The starting design is a nanobody (VHH) of 119 residues, set against a TNase-like domain-containing protein from Alphaproteobacteria. Every structure and binding outcome here is computed rather than measured.

Starting design: EVQLVESGGGLVKPGGSLRLSCAASGFTFSLSFMFWFRQAPGKEREFVSAILSDGVTSYADSVKGRFTISRDNAKNSLYLQMNSLRAEDTAVYYCVTKQLVDMDIRTYWGQGTLVTVSS

Target: MILLAAALACAPVATDGDSIRLCSGERVRLLGVDAPELGGCHPRGRHCAPGDPIASRDNLRRLIEGKALKIERIAKDRYGRTIARVRVNGRDLSCAQLAGGFAIYRRDWDNGLRIWKECGR

Predicted complex (target, then binder):
């Protein structure tokens, strides 16, 4: 059962290595991780994720492309983004970005240590 | 190809100390999460300790205060300092990492090094 109609439908978009915009307009941020910024490592004085922001975004894009997302919504941040655990085929996308070296772990952003418990043991 | 080689295991009396080492190659060690797991005879593999790419550490409750994980990114090496050893720490100790290969997260295990705590 192959669905060709999906070519006309909206699809989720990775906007950077830790962020997805859903067709609803909802902005989803991957729980517990920080990806390199497309605009560079600014603002000054904050600990910035190292690495190539384009490669980080493109890895998240290929992980979600053509796939159903399972989203467990945890919180909203001060910018209105939904902080969530996002899975594709049982694969936690925070864990995948970390294991690929496309993001760094942020304990202070990991509500309930959910990402640590999933990826760190 | 990912390779993890443990060393430093041996026979030690209760209360003693050992330092385990793991030489790593075939991946970007400095960006990777590194783990120690152990498996006692007749038991499942269990988490011992982890150290993240940013140096943050975590420990199983059974080893907190006695074991210290560390890494040396310049040498691609992971360490476990084990102090105040007990008979219950007897196990094969494994160096472990998780890597994204294509679309899958793969867990890589070393061959293990045996630690025996006995009178």
């Amino acid at each position: 059962m192959i669905l060709l109609a999906a070519a006309l439908a909206c699809a989720p978009v990775a906007t950077d290595g830790d962020s997805i915009r859903l067709c609803s307009g909802e902005r989803v941020r991957l729980l517990g991780v920080d990806a390199p910024e497309l605009g560079g490592c600014h603002p000054r004085g904050r600990h910035c994720a190292p690495g190539d922001p384009i490669a980080s975004r493109d890895n998240l894009r290929r992980l979600i492309e053509g796939k159903a997302l399972k989203i467990e919504r945890i919180a909203k941040d001060r910018y209105g983004r939904t902080i969530a655990r996002v899975r594709v085929n049982g694969r936690d996308l925070s864990c995948a970005q970390l294991a690929g070296g496309f993001a760094i772990y942020r304990r202070d952003w990991d509500n309930g240590l959910r990402i640590w418990k999933e990826c760190g043991r | 190809e990912v390779q993890l080689v443990e060393s430093g295991g041996g026979l030690v009396k209760p209360g003693g100390s050992l330092r385990l080492s793991c030489a790593a190659s075939g991946f970007t060690f400095s960006l990777s999460f590194m783990f120690w797991f152990r498996q006692a005879p007749g038991k499942e593999r269990e988490f011992v300790s982890a150290i993240l790419s940013d140096g943050v550490t975590s420990y199983a409750d059974s080893v907190k205060g006695r074991f210290t994980i560390s890494r040396d990114n310049a040498k691609n090496s992971l360490y476990l300092q084990m102090n105040s050893l007990r008979a219950e720490d007897t196990a094969v100790y494994y160096c472990v990492t998780k890597q994204l290969v294509d679309m899958d997260i793969r867990t890589y295990w070393g061959q293990g090094t045996l630690v025996t705590v006995s009178s």

Numbering is sequential along each chain, with no antibody scheme. In CDR3, L100 and I105 lie against the target helix bearing A96 and A99, while D102 and M103 meet target R62. In CDR1, F33 rests on target L98 and Y105, and F35 on the target's last residues, G120 and R121. Framework F47 also touches R121, and CDR2 reaches target W116 through L52 and S58. Each mutant is made from, and compared with, the best design so far, the incumbent.

L31I, in CDR1, leaves predicted binding about the same. The leucine only grazes target P50, L98 and G101, and the isoleucine settles against G101. Branching seems to matter little at so light a contact, and L31 stays.

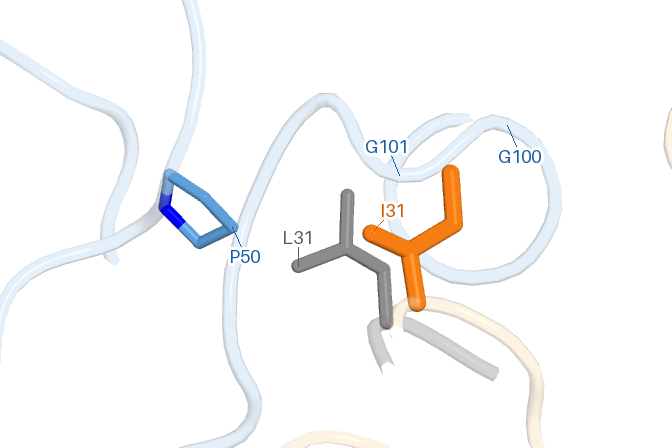
L31I near target P50, G100 and G101, with the old side chain gray, the new one orange and target residues blue. These views use one predicted model apiece and draw its polar contacts as dashes; the discussion ignores those that don't recur across predictions.

K98W, in CDR3, makes a far poorer predicted binder. The lysine brushes target A99, E118, C119 and R121, and with tryptophan the nanobody cannot be placed reliably. Such faint contacts explain little, though added bulk or lost charge could be responsible.

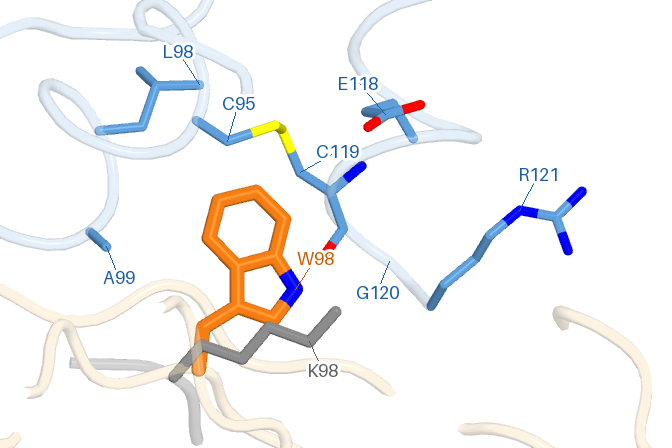
K98W with target A99 and E118 through R121.

The predicted effect of F35E is strongly negative. The phenylalanine lies against target G120 and R121, whereas the mutant has no dependable binding arrangement. Glutamate might seem a natural partner for arginine, but it probably cannot replace the ring's broad surface, and burying a charge is costly.

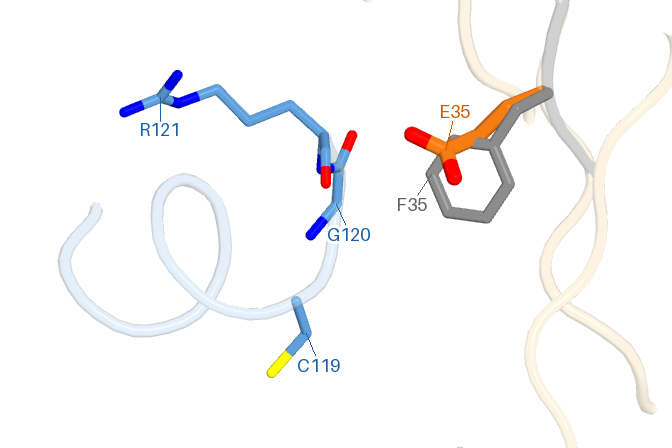
F35E laid onto the earlier design's pose, beside target C119, G120 and R121.

M103G is expected to be a much weaker binder. The methionine covers target R62 and L63 while its backbone hydrogen-bonds to target R91. With glycine, no convincing complex forms in the model. Removing the side chain likely both uncovers that patch and loosens CDR3.

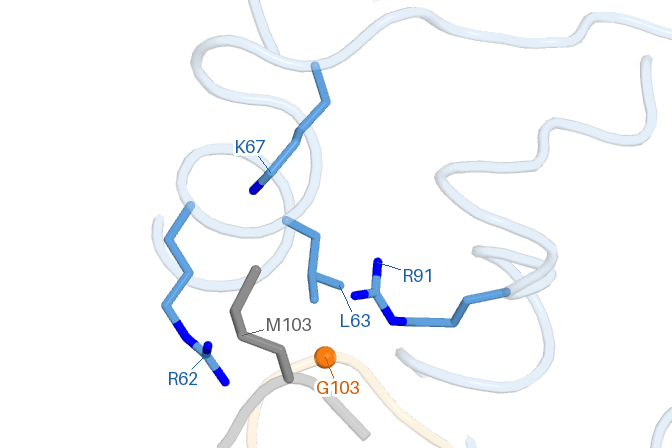
M103G laid onto the earlier design's pose, with target R62, L63, K67 and R91.

F33M gives a far better predicted binder. The ring touches target L98 and Y105, and the methionine keeps only L98, so added contact is not the explanation. A slimmer, flexible hydrophobic side chain may let the surrounding loops seat more comfortably. This mutant becomes the incumbent.

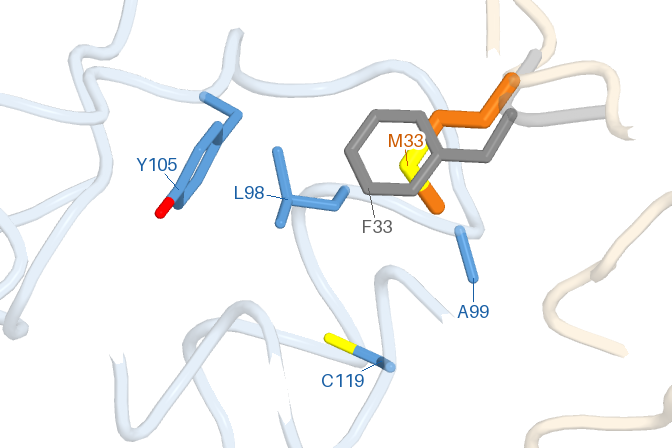
F33M among target L98, A99, Y105 and C119.

For L100W, the predicted effect is large and negative. The leucine fits against target A96, A99 and G100, with a backbone-to-backbone hydrogen bond to A99. The mutant's placement is uncertain, which suggests that an indole is too big for a spot where the two main chains come so close.

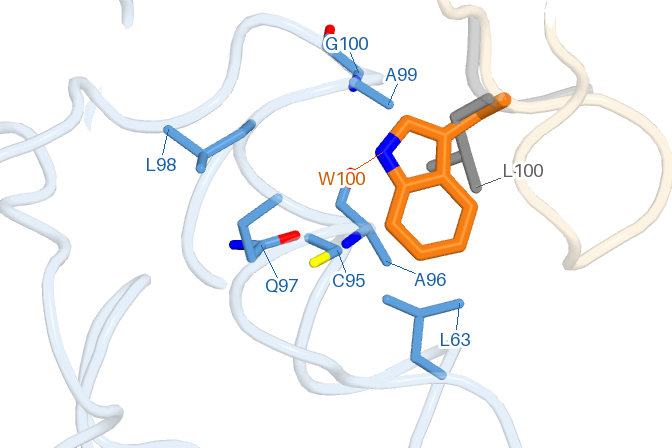
L100W overlaid on the earlier design's pose, with target L63 and C95 through G100.

K98Q is a much poorer predicted binder. In the current incumbent, the lysine hydrogen-bonds to the backbone of target C119 and R121, while the glutamine mutant yields no trustworthy pose. Glutamine can donate hydrogen bonds too, but may lack the reach and positive charge that suit the target's C-terminal end.

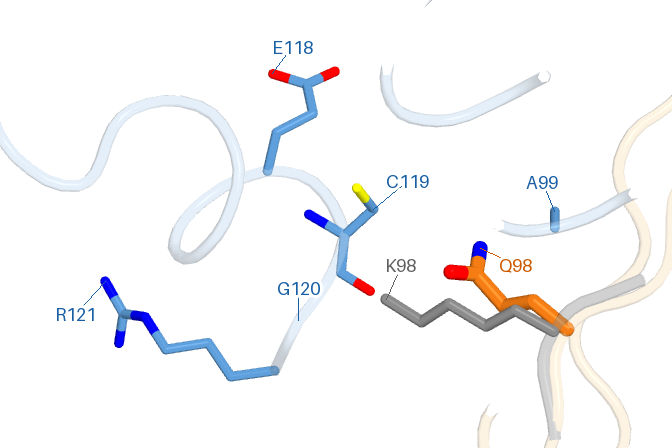
K98Q overlaid on the earlier design's pose, near target A99, C119 and R121.

With D104W, in CDR3, the nanobody is expected to bind far more weakly. The aspartate lies against target R91 and forms a salt bridge with it. Tryptophan preserves the contact but not the charge pairing, so the charge appears to be what counts.

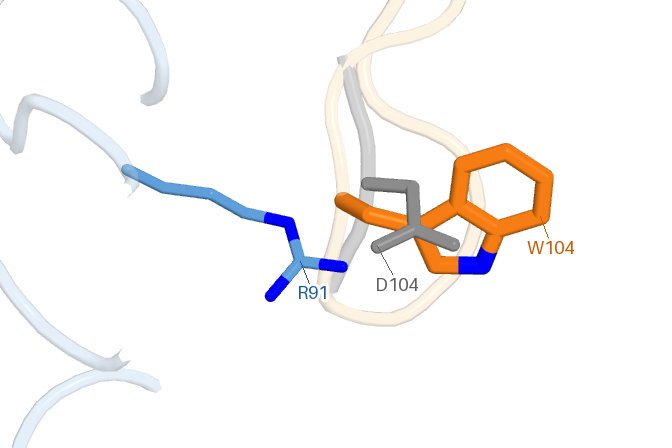
D104W next to target R91.

D102Q has a strongly negative predicted effect. The aspartate holds target R62 through both a salt bridge and a backbone hydrogen bond, and the mutant cannot be positioned with confidence. That leaves the cause open, since the trouble could lie in accommodating the longer glutamine rather than in losing the charge.

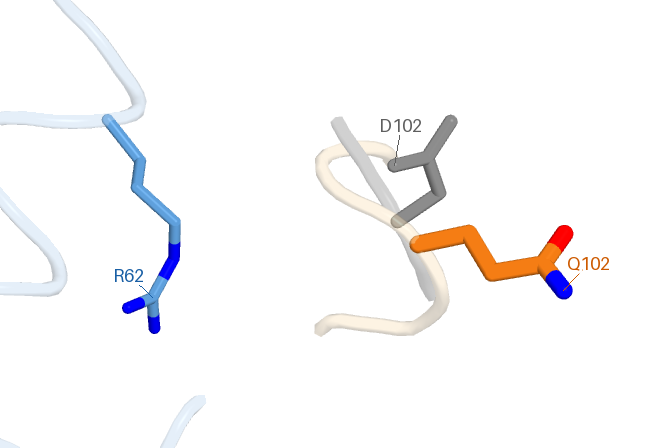
D102Q next to target R62.

S58F is expected to be a stronger binder. The serine touches only target W116, while phenylalanine spans target Y105, R107 and W116. Two aromatic residues and an arginine make a plausible home for a ring, apparently outweighing the loss of contact between binder F47 and target R121. F58 joins M33 in the incumbent.

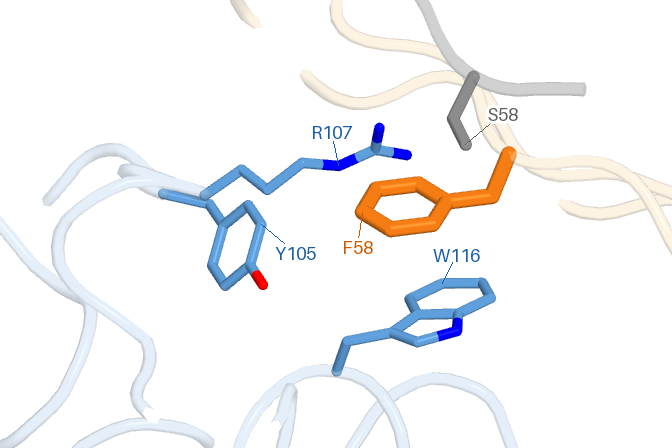
S58F with target Y105, R107 and W116.

F58R, at the same position, produces a far poorer predicted binder. Of the ring's partners, arginine still packs against target W116 alone, and it brings a positive charge close to target R107. Repulsion is the likely culprit, although binder F37 also loses its contact with target R121.

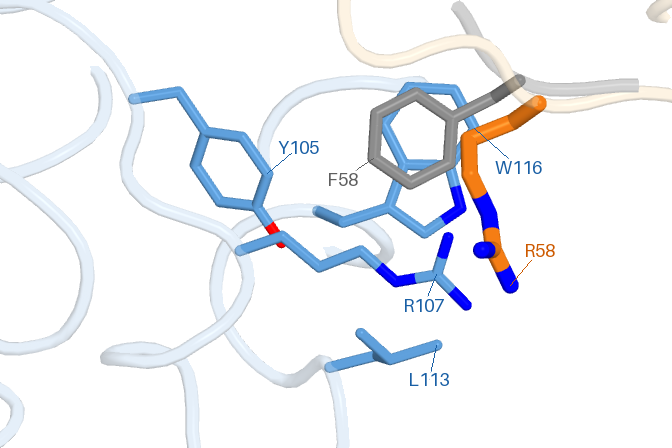
F58R with target Y105, R107, L113 and W116.

The predicted effect of L52M is roughly neutral. The leucine rests on target Y105, and methionine extends to target W116 as well, while binder F37 parts from target R121. Either hydrophobic side chain seems adequate, and the incumbent keeps L52.

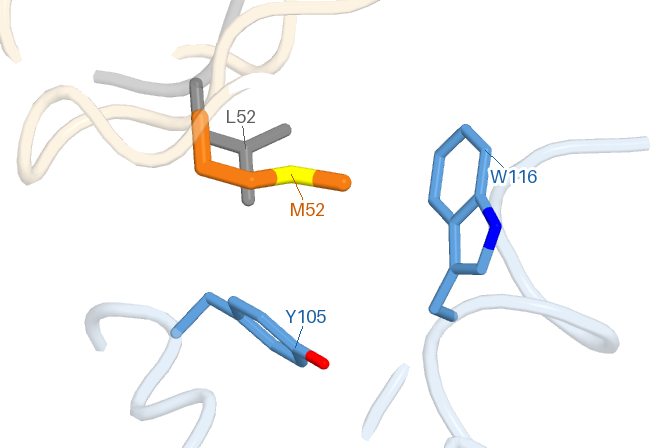
L52M beside target Y105 and W116.

A50G, in CDR2, is a poorer predicted binder. The alanine's methyl group sits against target W116, which glycine scarcely reaches. The swap probably leaves a small gap beside the indole and may also make the backbone more flexible.

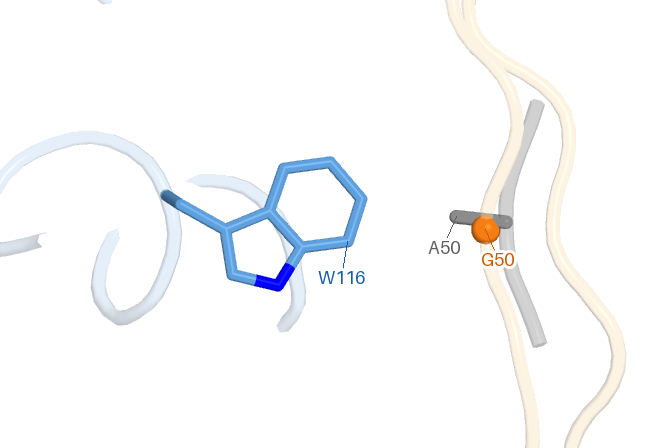
A50G beside target W116.

M103Q is expected to bind about as well as the incumbent. Glutamine gives up methionine's packing against target R62, but retains the contact with target L63 and the backbone hydrogen bond to target R91, and adds a hydrogen bond to target K67. Taken with M103G, this suggests the position needs a side chain of some length, polar or not. M103 stays.

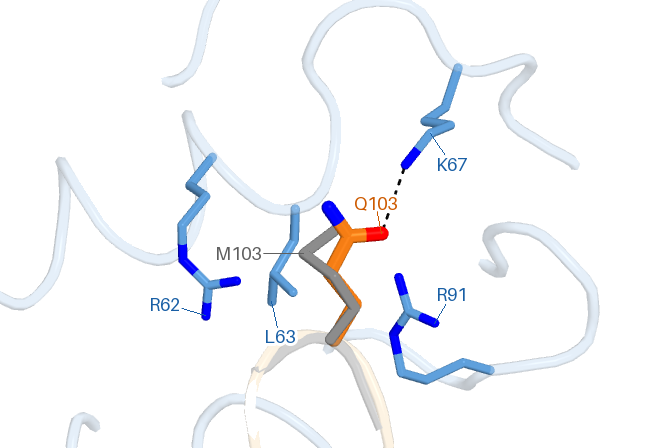
M103Q among target R62, L63, K67 and R91.

D102G makes little difference to predicted binding. The backbone hydrogen bond to target R62 survives, while the salt bridge goes, as does binder M103's contact with that arginine. The salt bridge thus looks dispensable, and the D102Q result more likely reflects a poor fit for glutamine. The incumbent retains D102.

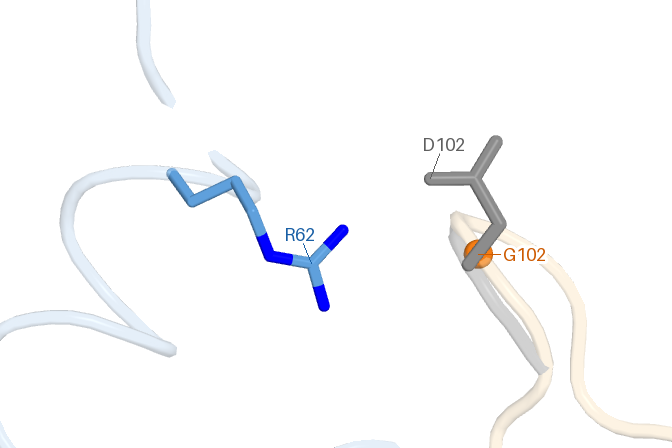
D102G next to target R62.

K98T is expected to be a far weaker binder. Like the lysine, threonine touches target C119 and hydrogen-bonds to its backbone, so the differences lie elsewhere. Binder D102 and M103 lose their backbone hydrogen bonds to target R62 and R91, respectively. Binder F37 shifts from target R121 to G120, and binder T107 gains a hydrogen bond to the R121 backbone. The shorter side chain may hold C119 only at the cost of displacing CDR3.

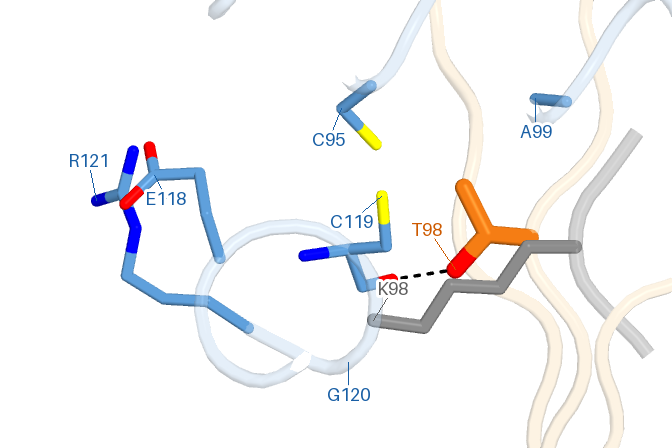
K98T with target C95, A99 and E118 through R121.

For D54P, in CDR2, the predicted effect is positive. The aspartate hardly meets target I104 and Y105, whereas proline nestles against I104. Binder S53 gains a backbone-to-backbone hydrogen bond with target Y105, and binder L31 and L52 gain contacts with target G101 and W116, respectively. Proline may fix the turn in a shape that matches this target loop. The swap is carried forward.

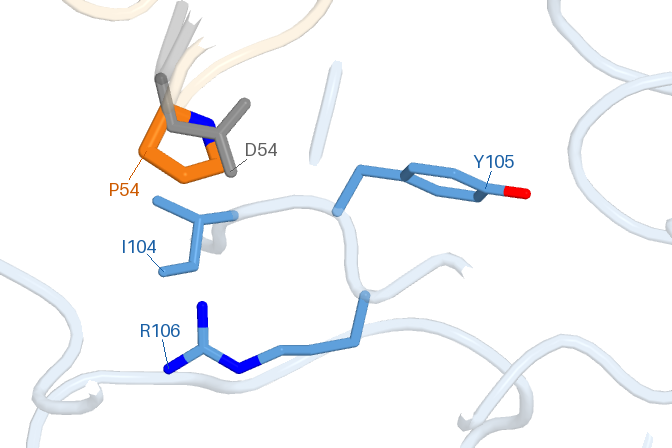
D54P beside target I104, Y105 and R106.

The best design overall combines F33M, S58F and D54P, and is a far better predicted binder than the start, with a confidently modelled interface.

Final design: EVQLVESGGGLVKPGGSLRLSCAASGFTFSLSMMFWFRQAPGKEREFVSAILSPGVTFYADSVKGRFTISRDNAKNSLYLQMNSLRAEDTAVYYCVTKQLVDMDIRTYWGQGTLVTVSS

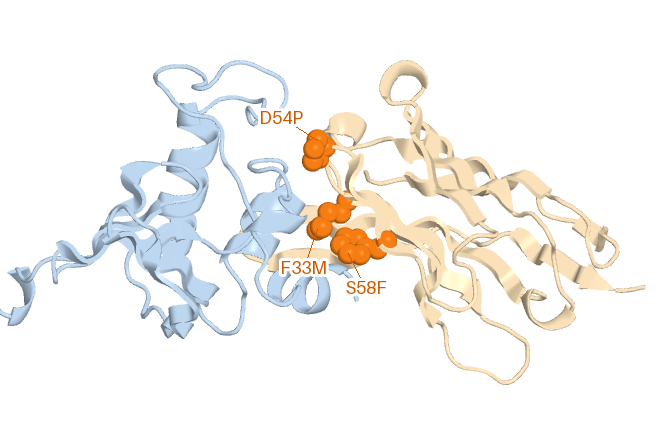
The whole final complex, with the target pale blue, the binder pale orange and the side chains that differ from the start as orange spheres.

Against this target, the predictions favor a hydrophobic CDR2 over the patch formed by target I104, Y105, R107 and W116. On the binder, that means an aromatic ring at 58, proline at 54, alanine rather than glycine at 50, and leucine or methionine at 52. In CDR1 they favor flexible methionine at 33 against target L98, and phenylalanine at 35 against target W116 and G120, while 31 accepts leucine or isoleucine.

In CDR3, they favor lysine at 98 to reach the target's C-terminal backbone, leucine at 100 against target A96 and A99, a long side chain such as methionine or glutamine at 103, and aspartate at 104 to pair with target R91. Binder position 102 takes aspartate or glycine, both of which keep the backbone bond to target R62. The binder swaps they disfavor are tryptophan at 98, 100 or 104, shorter neutral residues at 98, glutamine at 102, glycine at 50 or 103, glutamate at 35, and a positive charge at 58 beside target R107.